# An antibody Fv against a PepSY domain-containing protein

The binder covers a stretch of strands and adjoining loops on its target, a PepSY domain-containing protein from Flavobacterium. The strands display hydrophobic side chains, including a phenylalanine, a cysteine and several isoleucines. Around them lie arginines, aspartates and small polar residues.

Target sequence: MIEPEKAVEIVKEYLDSNKITDVIVSERVRTQTIIIPHGAMKGKELTVHTVCYDYDHPYITSAVFITINAEDGTLLYGINSTRFFEFDE

Starting Fv: VH: QVQLVQSGAEVKKPGSSVKVSCKASGGTDDVAIYSWVRQAPGQGLEYLGYIFDDLDLTNYNEKFKGRVTITADKSTSTAYMELSSLRSEDTAVYYCARTGGDLTTFDWGHQVWGQGTMVTVSS VL: DVVMTQSPLSLPVTLGQPASISCRSSQSVLDSSGVNMLNWFQQRPGQSPRRLIYKGSNRASGVPDRFSGSGSGTDFTLKISRVEAEDVGVYYCMQDIQRPPTFGQGTKLEIK

Structure prediction before any mutation:
Amino acid sequence: MIEPEKAVEIVKEYLDSNKITDVIVSERVRTQTIIIPHGAMKGKELTVHTVCYDYDHPYITSAVFITINAEDGTLLYGINSTRFFEFDE
Amino acid sequence: QVQLVQSGAEVKKPGSSVKVSCKASGGTDDVAIYSWVRQAPGQGLEYLGYIFDDLDLTNYNEKFKGRVTITADKSTSTAYMELSSLRSEDTAVYYCARTGGDLTTFDWGHQVWGQGTMVTVSS
Amino acid sequence: DVVMTQSPLSLPVTLGQPASISCRSSQSVLDSSGVNMLNWFQQRPGQSPRRLIYKGSNRASGVPDRFSGSGSGTDFTLKISRVEAEDVGVYYCMQDIQRPPTFGQGTKLEIK
Repeated sequence: MIEPEKAVEIVKEYLDSNKITDVIVSERVRTQTIIIPHGAMKGKELTVHTVCYDYDHPYITSAVFITINAEDGTLLYGINSTRFFEFDE
Repeated sequence: QVQLVQSGAEVKKPGSSVKVSCKASGGTDDVAIYSWVRQAPGQGLEYLGYIFDDLDLTNYNEKFKGRVTITADKSTSTAYMELSSLRSEDTAVYYCARTGGDLTTFDWGHQVWGQGTMVTVSS
Repeated sequence: DVVMTQSPLSLPVTLGQPASISCRSSQSVLDSSGVNMLNWFQQRPGQSPRRLIYKGSNRASGVPDRFSGSGSGTDFTLKISRVEAEDVGVYYCMQDIQRPPTFGQGTKLEIK
């Protein structure tokens, strides 16, 4: 199992790689065991870390949540205010 | 449906502090921003600040310059606003509002308001 | 701060007739994606505010379709196509593009 702090580092690396700047990344990691709702692992029960990032403003609708497999640190899917999304790499 | 219930009316002396609570019930506190807005008697609405607990992010209207503190407790689905160094012009109804929803429903813009808390500051 | 200016400040209307409220911002409320970060609220006498319109023109859940928002950038309008008795109250616009969010002064709608 990876630590919540490692999940935050993984998301920061993802943001850097995708040139997403000027955002705040949460230090409050959600750790839950869920049935995966989207992507390659859909329907499986996994423990995940969910990390939020957003711009510094009062609009919840720009927030993004990145879901990470707590066992191995792989990126599972993202959620924004309109949809799930996947990672190409 | 989410409902917001605020703590009861308070009468305070100048120079003291007040802490108003805002408890969400009938739903989850999955994705939420809590905002605090006040309204002096016969006046319009004035924004105090907000908290987005997932980011450990709070923002305050600079007018209040450190007199306002907004916190949240996700385990009890309760937000708090504390206003210190009270003055007579702080007499107002204080409202909380919650914008948010469940993470996977994609309706994060749903907004609900509390019933308001009257704070009276008098000597 | 972004200053929000409403007109009129008092709006007497006959039941069943349309009503229109103007809101002007001191600077654009468009975000980088072209979304108008402008809200409309209704406050009935003795009640908490209720959001009617968000993002300039989107009706909040449970708001009757006689309410509509239009405009872009700095000039916005809230329209009520047919005023009903329950529409009495004060209407506020609010920008949430810049900190702090700021409200207009309010427009008091009353039945004449």

Numbering is sequential along each chain. Binder residues carry the label VH or VL, and all others belong to the target. Every structure and every effect on binding described here comes from computation, not experiment. Each candidate makes one or two swaps in the template, the best design so far, and is judged against it. Swaps carry forward only when the candidate becomes the template.

## The heavy-chain loops and the arginine edge

Changing VH aspartate 30 to glutamate in CDR-H1, together with VL lysine 55 to threonine in CDR-L2, has a strongly negative predicted effect. VH Asp30 forms a salt bridge and a backbone hydrogen bond with target Arg30, while VL Lys55 only grazes Thr61. Glutamate keeps the charge but reaches farther, which might spoil the pairing. However, the candidate cannot be placed reliably on the target, and neither swap can be blamed alone.

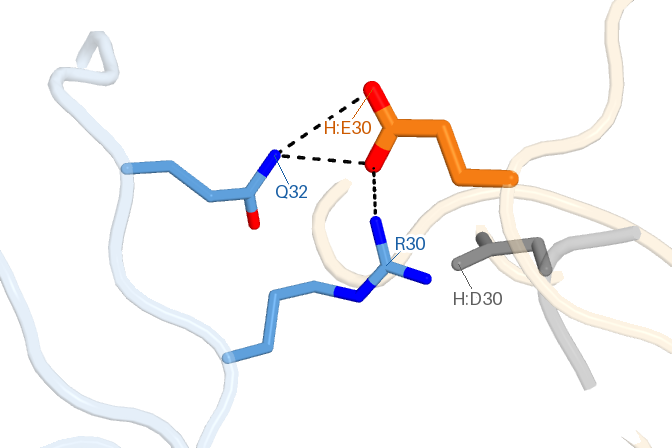
VH aspartate 30 to glutamate, with the old side chain in gray, the new one in orange, and target Arg30 and Gln32 in blue. Dashes in these pictures mark polar contacts in a single prediction; only those that persist from model to model count as bonds in the text.

Pairing VH phenylalanine 52 to asparagine in CDR-H2 with VH phenylalanine 106 to isoleucine in CDR-H3 leaves predicted binding about the same. VH Phe52 lies against target Cys52, Asp54, Ile60 and Ala63, whereas asparagine hydrogen-bonds to Asp54. VH Phe106 covers Ile79 and the loop from Ser81 to Phe84, of which isoleucine retains Arg83 and Phe84. The binder shifts, and new contacts, including a backbone hydrogen bond from VH Leu103 to Tyr77, may offset the lost packing.

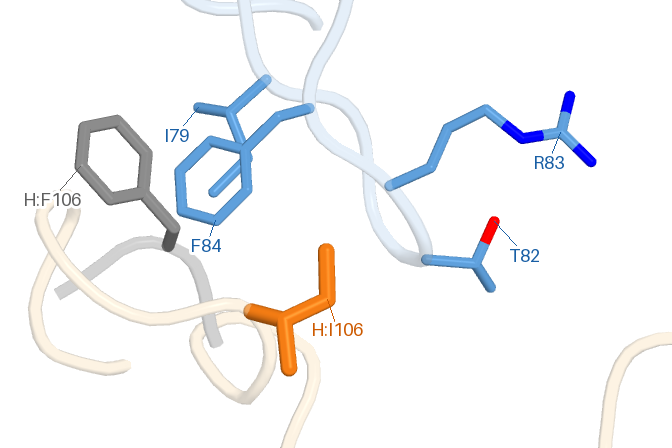
VH phenylalanine 106 to isoleucine beside target Ile79, Thr82, Arg83 and Phe84, with the old binder laid onto the new pose.

On its own, VH aspartate 30 to tryptophan is predicted to destabilize the complex greatly. A bulky, neutral ring cannot replace the salt bridge to target Arg30. No dependable structure emerges, but both candidates altered here are consistent with a preference for a short acid.

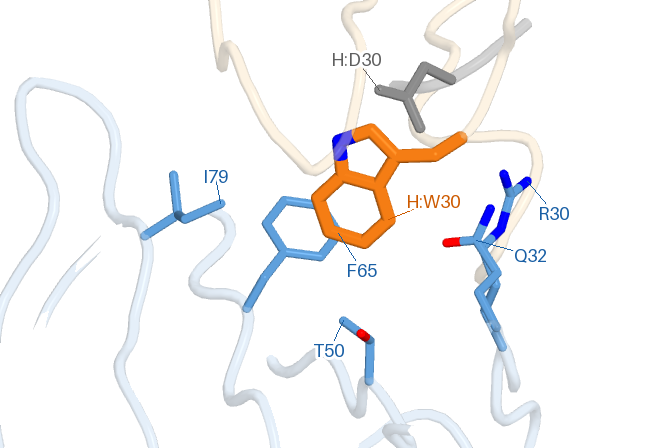
VH aspartate 30 to tryptophan near target Arg30, Gln32, Thr50, Phe65 and Ile79.

In CDR-H2, VH leucine 55 to glutamate has an essentially neutral predicted effect. Leucine rests on target Ser26, Cys52, Tyr53 and Asp54. With the binder repositioned, glutamate meets Ser26, Cys52 and Phe65, adding a backbone hydrogen bond to Ser26 and a salt bridge to Arg30. These gains may just repay the cost of drawing a charge out of water.

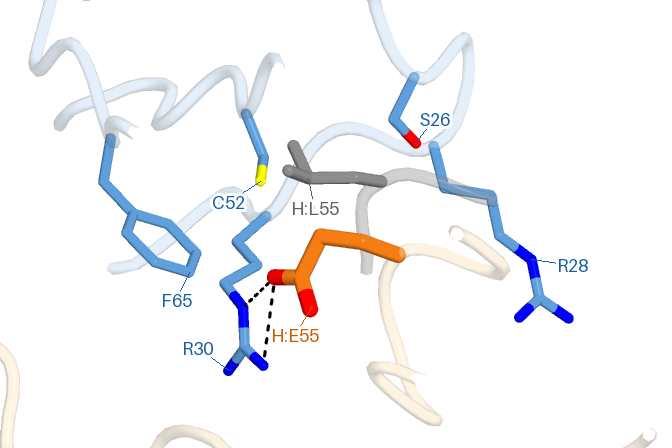
VH leucine 55 to glutamate among target Ser26, Arg28, Arg30, Cys52 and Phe65, with the old binder laid onto the new pose.

Next door, VH aspartate 56 to glutamate also makes little predicted difference. Aspartate forms a salt bridge with target Arg28, which the longer glutamate hardly contacts. That pairing seems to contribute little in this template.

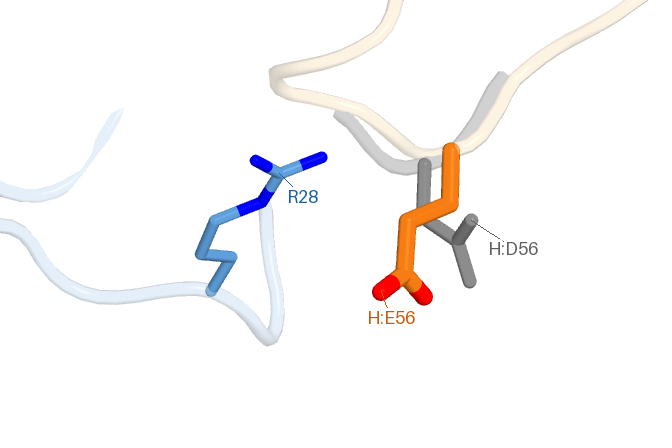
VH aspartate 56 to glutamate beside target Arg28.

Swapping VH threonine 99 to methionine, at the start of CDR-H3, gives a poorer predicted binder. Threonine only brushes target Ile60, and methionine only brushes Thr61. The binder moves, however: VH Ile33 and VH Tyr50 leave Pro58, while VL gains packing on Tyr59 and Ile60. The longer side chain probably acts indirectly, by changing how the Fv sits.

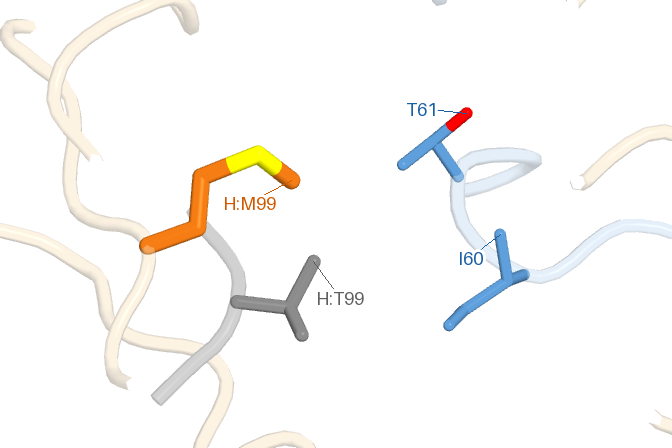
VH threonine 99 to methionine near target Ile60 and Thr61.

## The hydrophobic face of the strands

For VH tyrosine 50 to methionine in CDR-H2 plus VH leucine 103 to phenylalanine in CDR-H3, the predicted effect is negative. VH Tyr50 leans on target His57 and Pro58 and hydrogen-bonds to the His57 backbone, while VH Leu103 sits on Phe65 and Ile79. Methionine lacks the hydroxyl and phenylalanine adds bulk, but the candidate's placement is too uncertain to show what happens to those contacts.

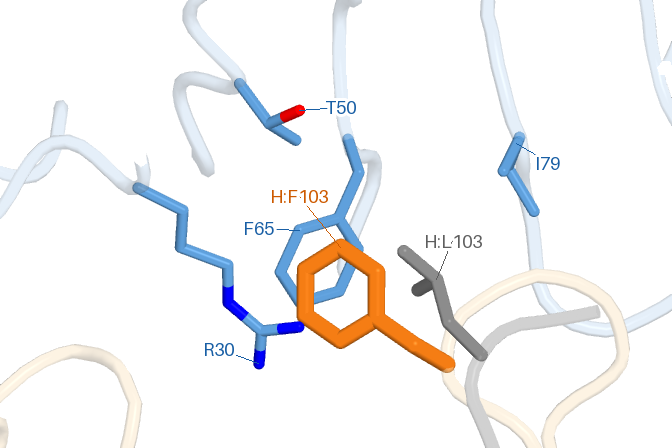
VH leucine 103 to phenylalanine near target Arg30, Thr50, Phe65 and Ile79, with the candidate laid onto the template's pose.

Combining VH leucine 55 to phenylalanine with VH phenylalanine 106 to leucine is predicted to stabilize the complex. As the binder shifts, VH Phe55 leaves target Tyr53 and Asp54 and spans Ser26, Arg30, Thr50, Cys52 and Phe65, with a backbone hydrogen bond to Ser26. A broad ring plausibly suits this patch, since it can lie against both nonpolar groups and an arginine. VH Leu106 keeps Ile79, Arg83 and Phe84 but releases Ser81 and Thr82. This comparison cannot divide the credit, and both swaps enter the template.

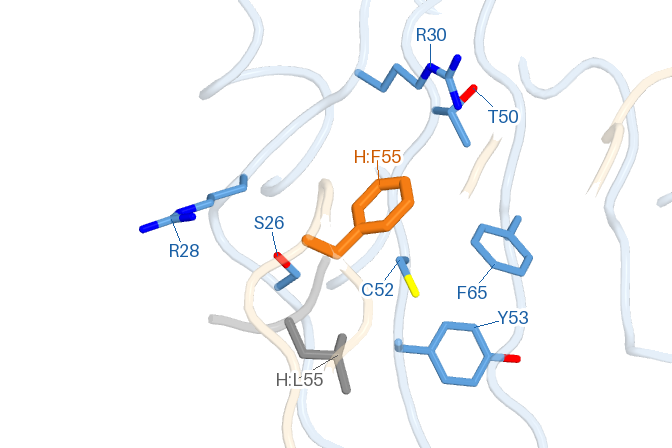
VH leucine 55 to phenylalanine among target Ser26, Arg28, Arg30, Thr50, Cys52, Tyr53 and Phe65.

With VH leucine 57 to tyrosine in CDR-H2, the candidate is a far poorer predicted binder. Leucine fits against target Ser26, Cys52 and Tyr53. Tyrosine instead contacts and hydrogen-bonds to target Asp54, which loses its bond to VH Tyr50. The backbone bond from VH Asp29 to Arg30 also disappears. The new hydrogen bond apparently just replaces another, at the cost of useful packing.

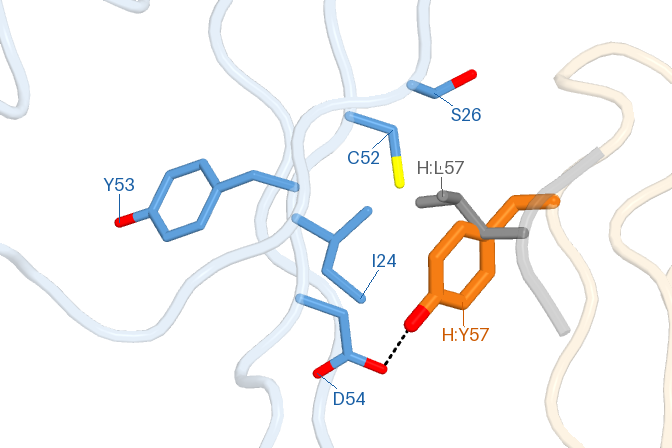
VH leucine 57 to tyrosine beside target Ile24, Ser26, Cys52, Tyr53 and Asp54.

## The target loop from Asn80 to Phe84

In CDR-L1, VL aspartate 31 to glycine has a negative predicted effect. Aspartate merely skims target Ser81 and Thr82, and glycine makes no consistent contact. These contacts explain little, though glycine may make the binder's loop more flexible.

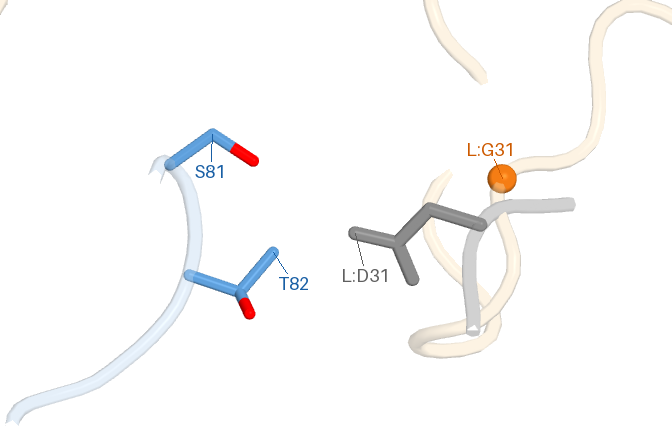
VL aspartate 31 to glycine near target Ser81 and Thr82.

Changing VH leucine 106 to tyrosine is predicted to destabilize the complex. Leucine touches target Ile79, Arg83 and Phe84. Tyrosine gives up Arg83 but spreads over Asn80, Ser81 and Thr82, hydrogen-bonding to their backbone. Polar groups must shed water to form such bonds, which may be why the added contacts do not pay.

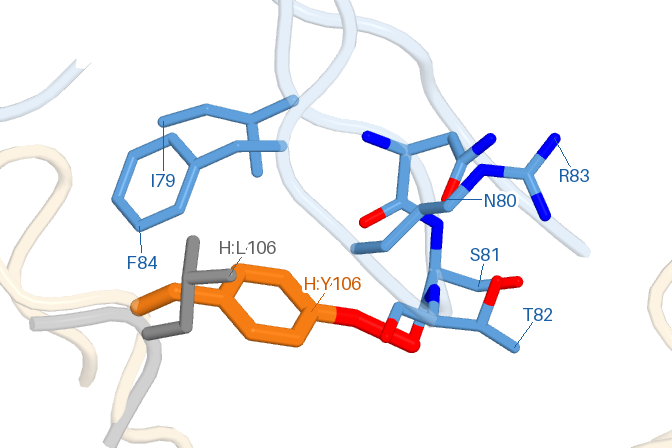
VH leucine 106 to tyrosine along target Ile79 through Phe84.

Swapping VL serine 33 to aspartate in CDR-L1 yields a better predicted binder. Serine scarcely reaches target Thr82 and Arg83, whereas aspartate hydrogen-bonds to Asn80 and Thr82 and forms a salt bridge with Arg83. The likely benefit is a complementary charge at a position that was already polar and little used. The swap joins the template.

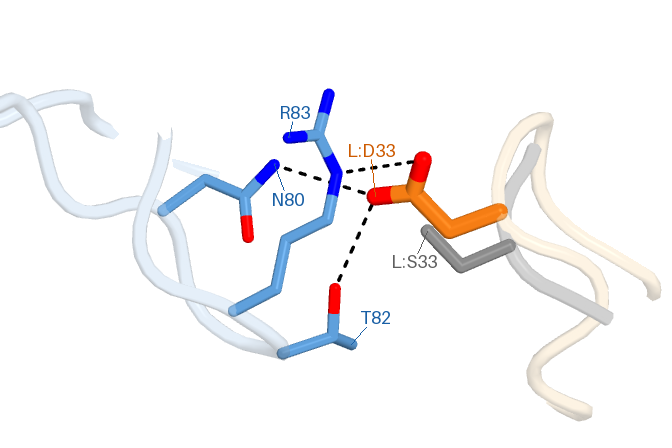
VL serine 33 to aspartate beside target Asn80, Thr82 and Arg83.

## CDR-H2 and CDR-H3 around target Phe65 and Phe84

Reverting VH phenylalanine 55 to leucine has a strongly negative predicted effect. Leucine keeps the backbone bond to target Ser26 and still meets Cys52 and Phe65, but loses the packing against Ser26, Arg30 and Thr50. Nearby, VH Phe52 leaves Phe65 and VH Leu57 leaves Tyr53. This single swap isolates the ring's value in the present template and suggests that it also helps seat its neighbors.

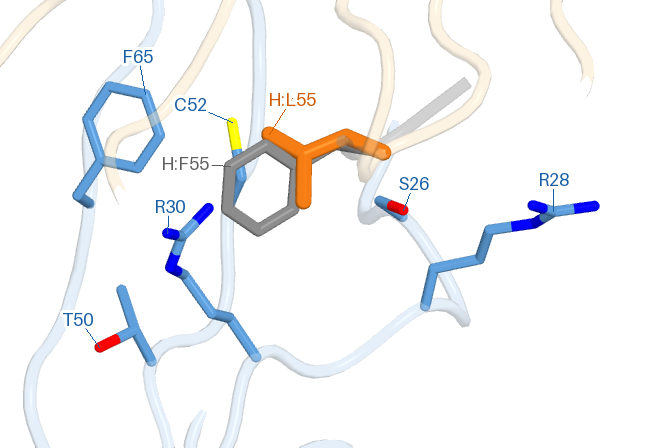
VH phenylalanine 55 to leucine among target Ser26, Arg28, Arg30, Thr50, Cys52 and Phe65.

The candidate carrying VH leucine 106 to histidine is a poorer predicted binder. Leucine here rests on target Arg83 and Phe84. Histidine keeps both and adds Thr82, with a hydrogen bond to its backbone. Elsewhere, framework VH Lys74 comes close to the like charge of Arg30. As with tyrosine, a more polar ring seems to suit this loop less than leucine does.

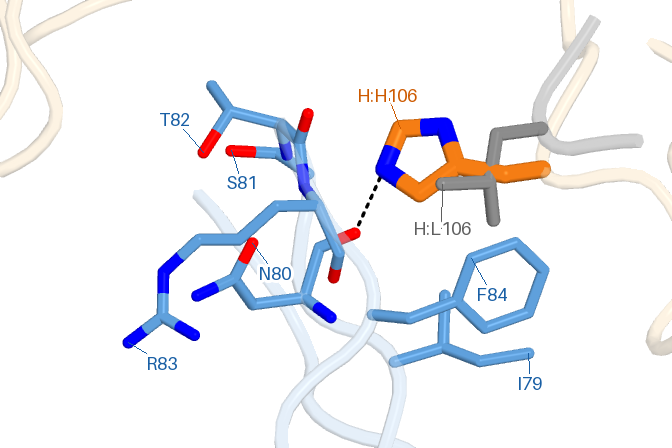
VH leucine 106 to histidine along target Ile79 through Phe84.

Changing VH phenylalanine 55 to isoleucine is predicted to destabilize the complex severely. Isoleucine contacts only target Ser26 and Asp54, losing the backbone bond and the reach across Arg30, Thr50, Cys52 and Phe65. VH Tyr50, VH Asp56 and VH Leu57 lose contacts too. A shorter side chain that branches near the backbone appears unable to fill the ring's place.

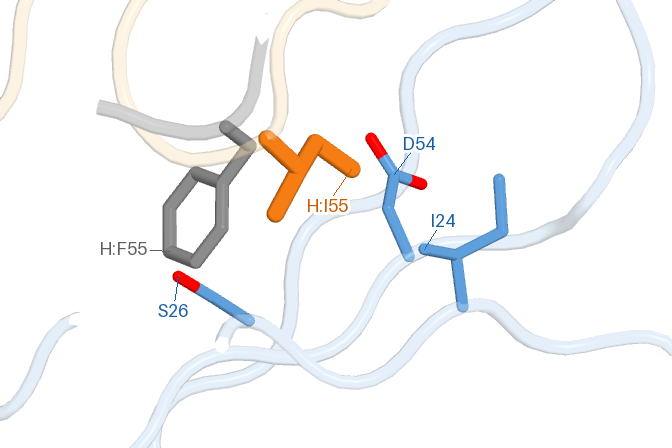
VH phenylalanine 55 to isoleucine near target Ile24, Ser26 and Asp54, with the old binder laid onto the new pose.

When VH leucine 103 to phenylalanine is made alone, the predicted effect is negative. The ring retains leucine's contacts with target Phe65 and Ile79 and adds Arg30 and Thr50, while VH Asp30 gains a hydrogen bond to Gln32. These gains do not explain the result. Crowding is one possibility, since VH Phe55 already covers Arg30 and Thr50.

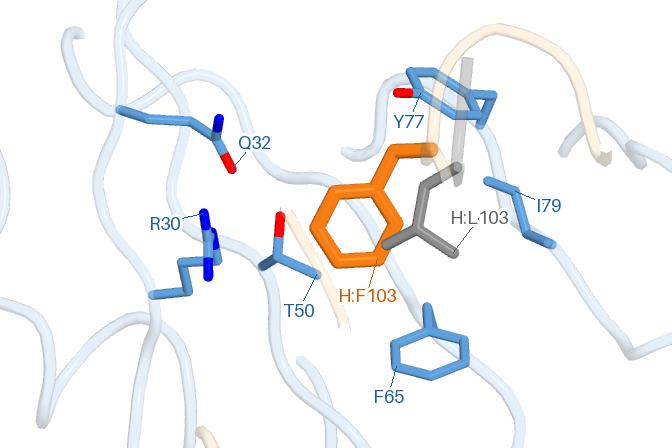
VH leucine 103 to phenylalanine among target Arg30, Gln32, Thr50, Phe65, Tyr77 and Ile79.

For VH phenylalanine 52 to isoleucine, the predicted effect is positive. Phenylalanine touches target Ala63 and Phe65, and isoleucine keeps only Phe65, so its own contacts do not account for the gain. A smaller hydrophobic side chain may let CDR-H2 settle more comfortably. This candidate becomes the template.

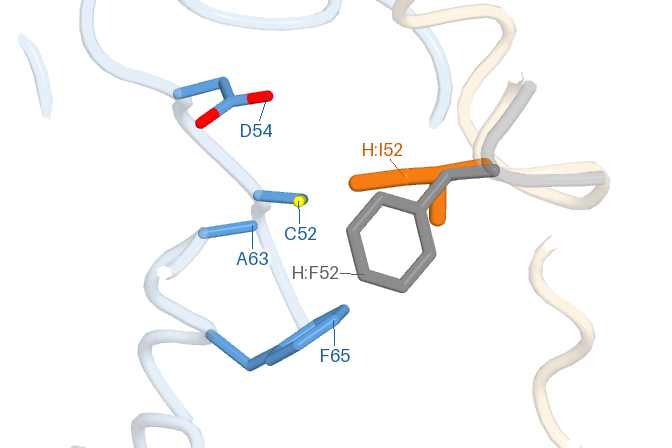
VH phenylalanine 52 to isoleucine beside target Cys52, Asp54, Ala63 and Phe65.

Swapping VH phenylalanine 55 to glutamate gives a much poorer predicted binder. The ring in this template covers target Ser26, Arg28, Arg30, Thr50, Cys52 and Phe65. Glutamate adds a hydrogen bond to Ser26 but lies only against Ser26 and Cys52, and both VH Ile52 and VH Trp108 lose Phe65. Glutamate roughly matches leucine in the starting design, so the penalty probably reflects the missing ring more than the added charge.

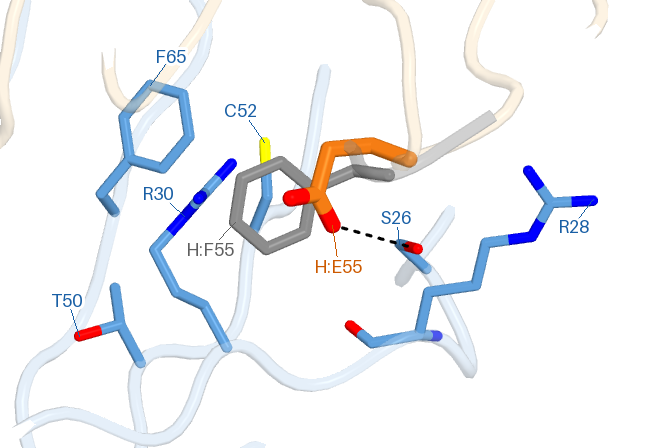
VH phenylalanine 55 to glutamate among target Ser26, Arg28, Arg30, Thr50, Cys52 and Phe65.

## The whole interface

The best design combines VH phenylalanine 52 to isoleucine, VH leucine 55 to phenylalanine, VH phenylalanine 106 to leucine and VL serine 33 to aspartate. It is a far better predicted binder than the start, and its interface is modelled with confidence.

Final Fv: VH: QVQLVQSGAEVKKPGSSVKVSCKASGGTDDVAIYSWVRQAPGQGLEYLGYIIDDFDLTNYNEKFKGRVTITADKSTSTAYMELSSLRSEDTAVYYCARTGGDLTTLDWGHQVWGQGTMVTVSS VL: DVVMTQSPLSLPVTLGQPASISCRSSQSVLDSDGVNMLNWFQQRPGQSPRRLIYKGSNRASGVPDRFSGSGSGTDFTLKISRVEAEDVGVYYCMQDIQRPPTFGQGTKLEIK

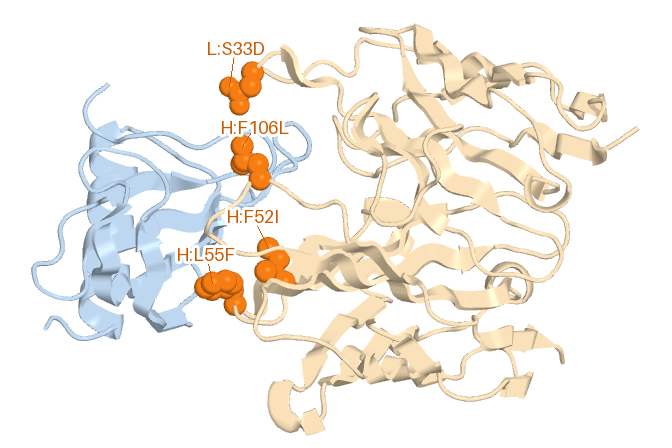
The whole final complex, with the target in pale blue, the binder in pale orange and the side chains that differ from the start as orange spheres.

The predictions favor a hydrophobic center over target Cys52 and Phe65. Its clearest requirement is phenylalanine at VH 55, where leucine, isoleucine and glutamate all fall far short. Around that ring, aliphatic side chains fare better than the aromatic ones tried: isoleucine at VH 52 and leucine at VH 57 and VH 103. VH Val31 and VH Trp108 also meet Phe65, though neither is varied. Against Arg83 and Phe84, leucine at VH 106 is preferred to tyrosine or histidine.

At the edges, the predictions favor aspartate at VL 33, facing target Arg83, and keeping the aspartates at VH 30 and VL 31. VH 56, near Arg28, accepts either acid in the starting design. They argue against methionine at VH 99, extra bulk around VH Phe55, and trading a well-seated leucine for a polar ring, even one that offers new hydrogen bonds.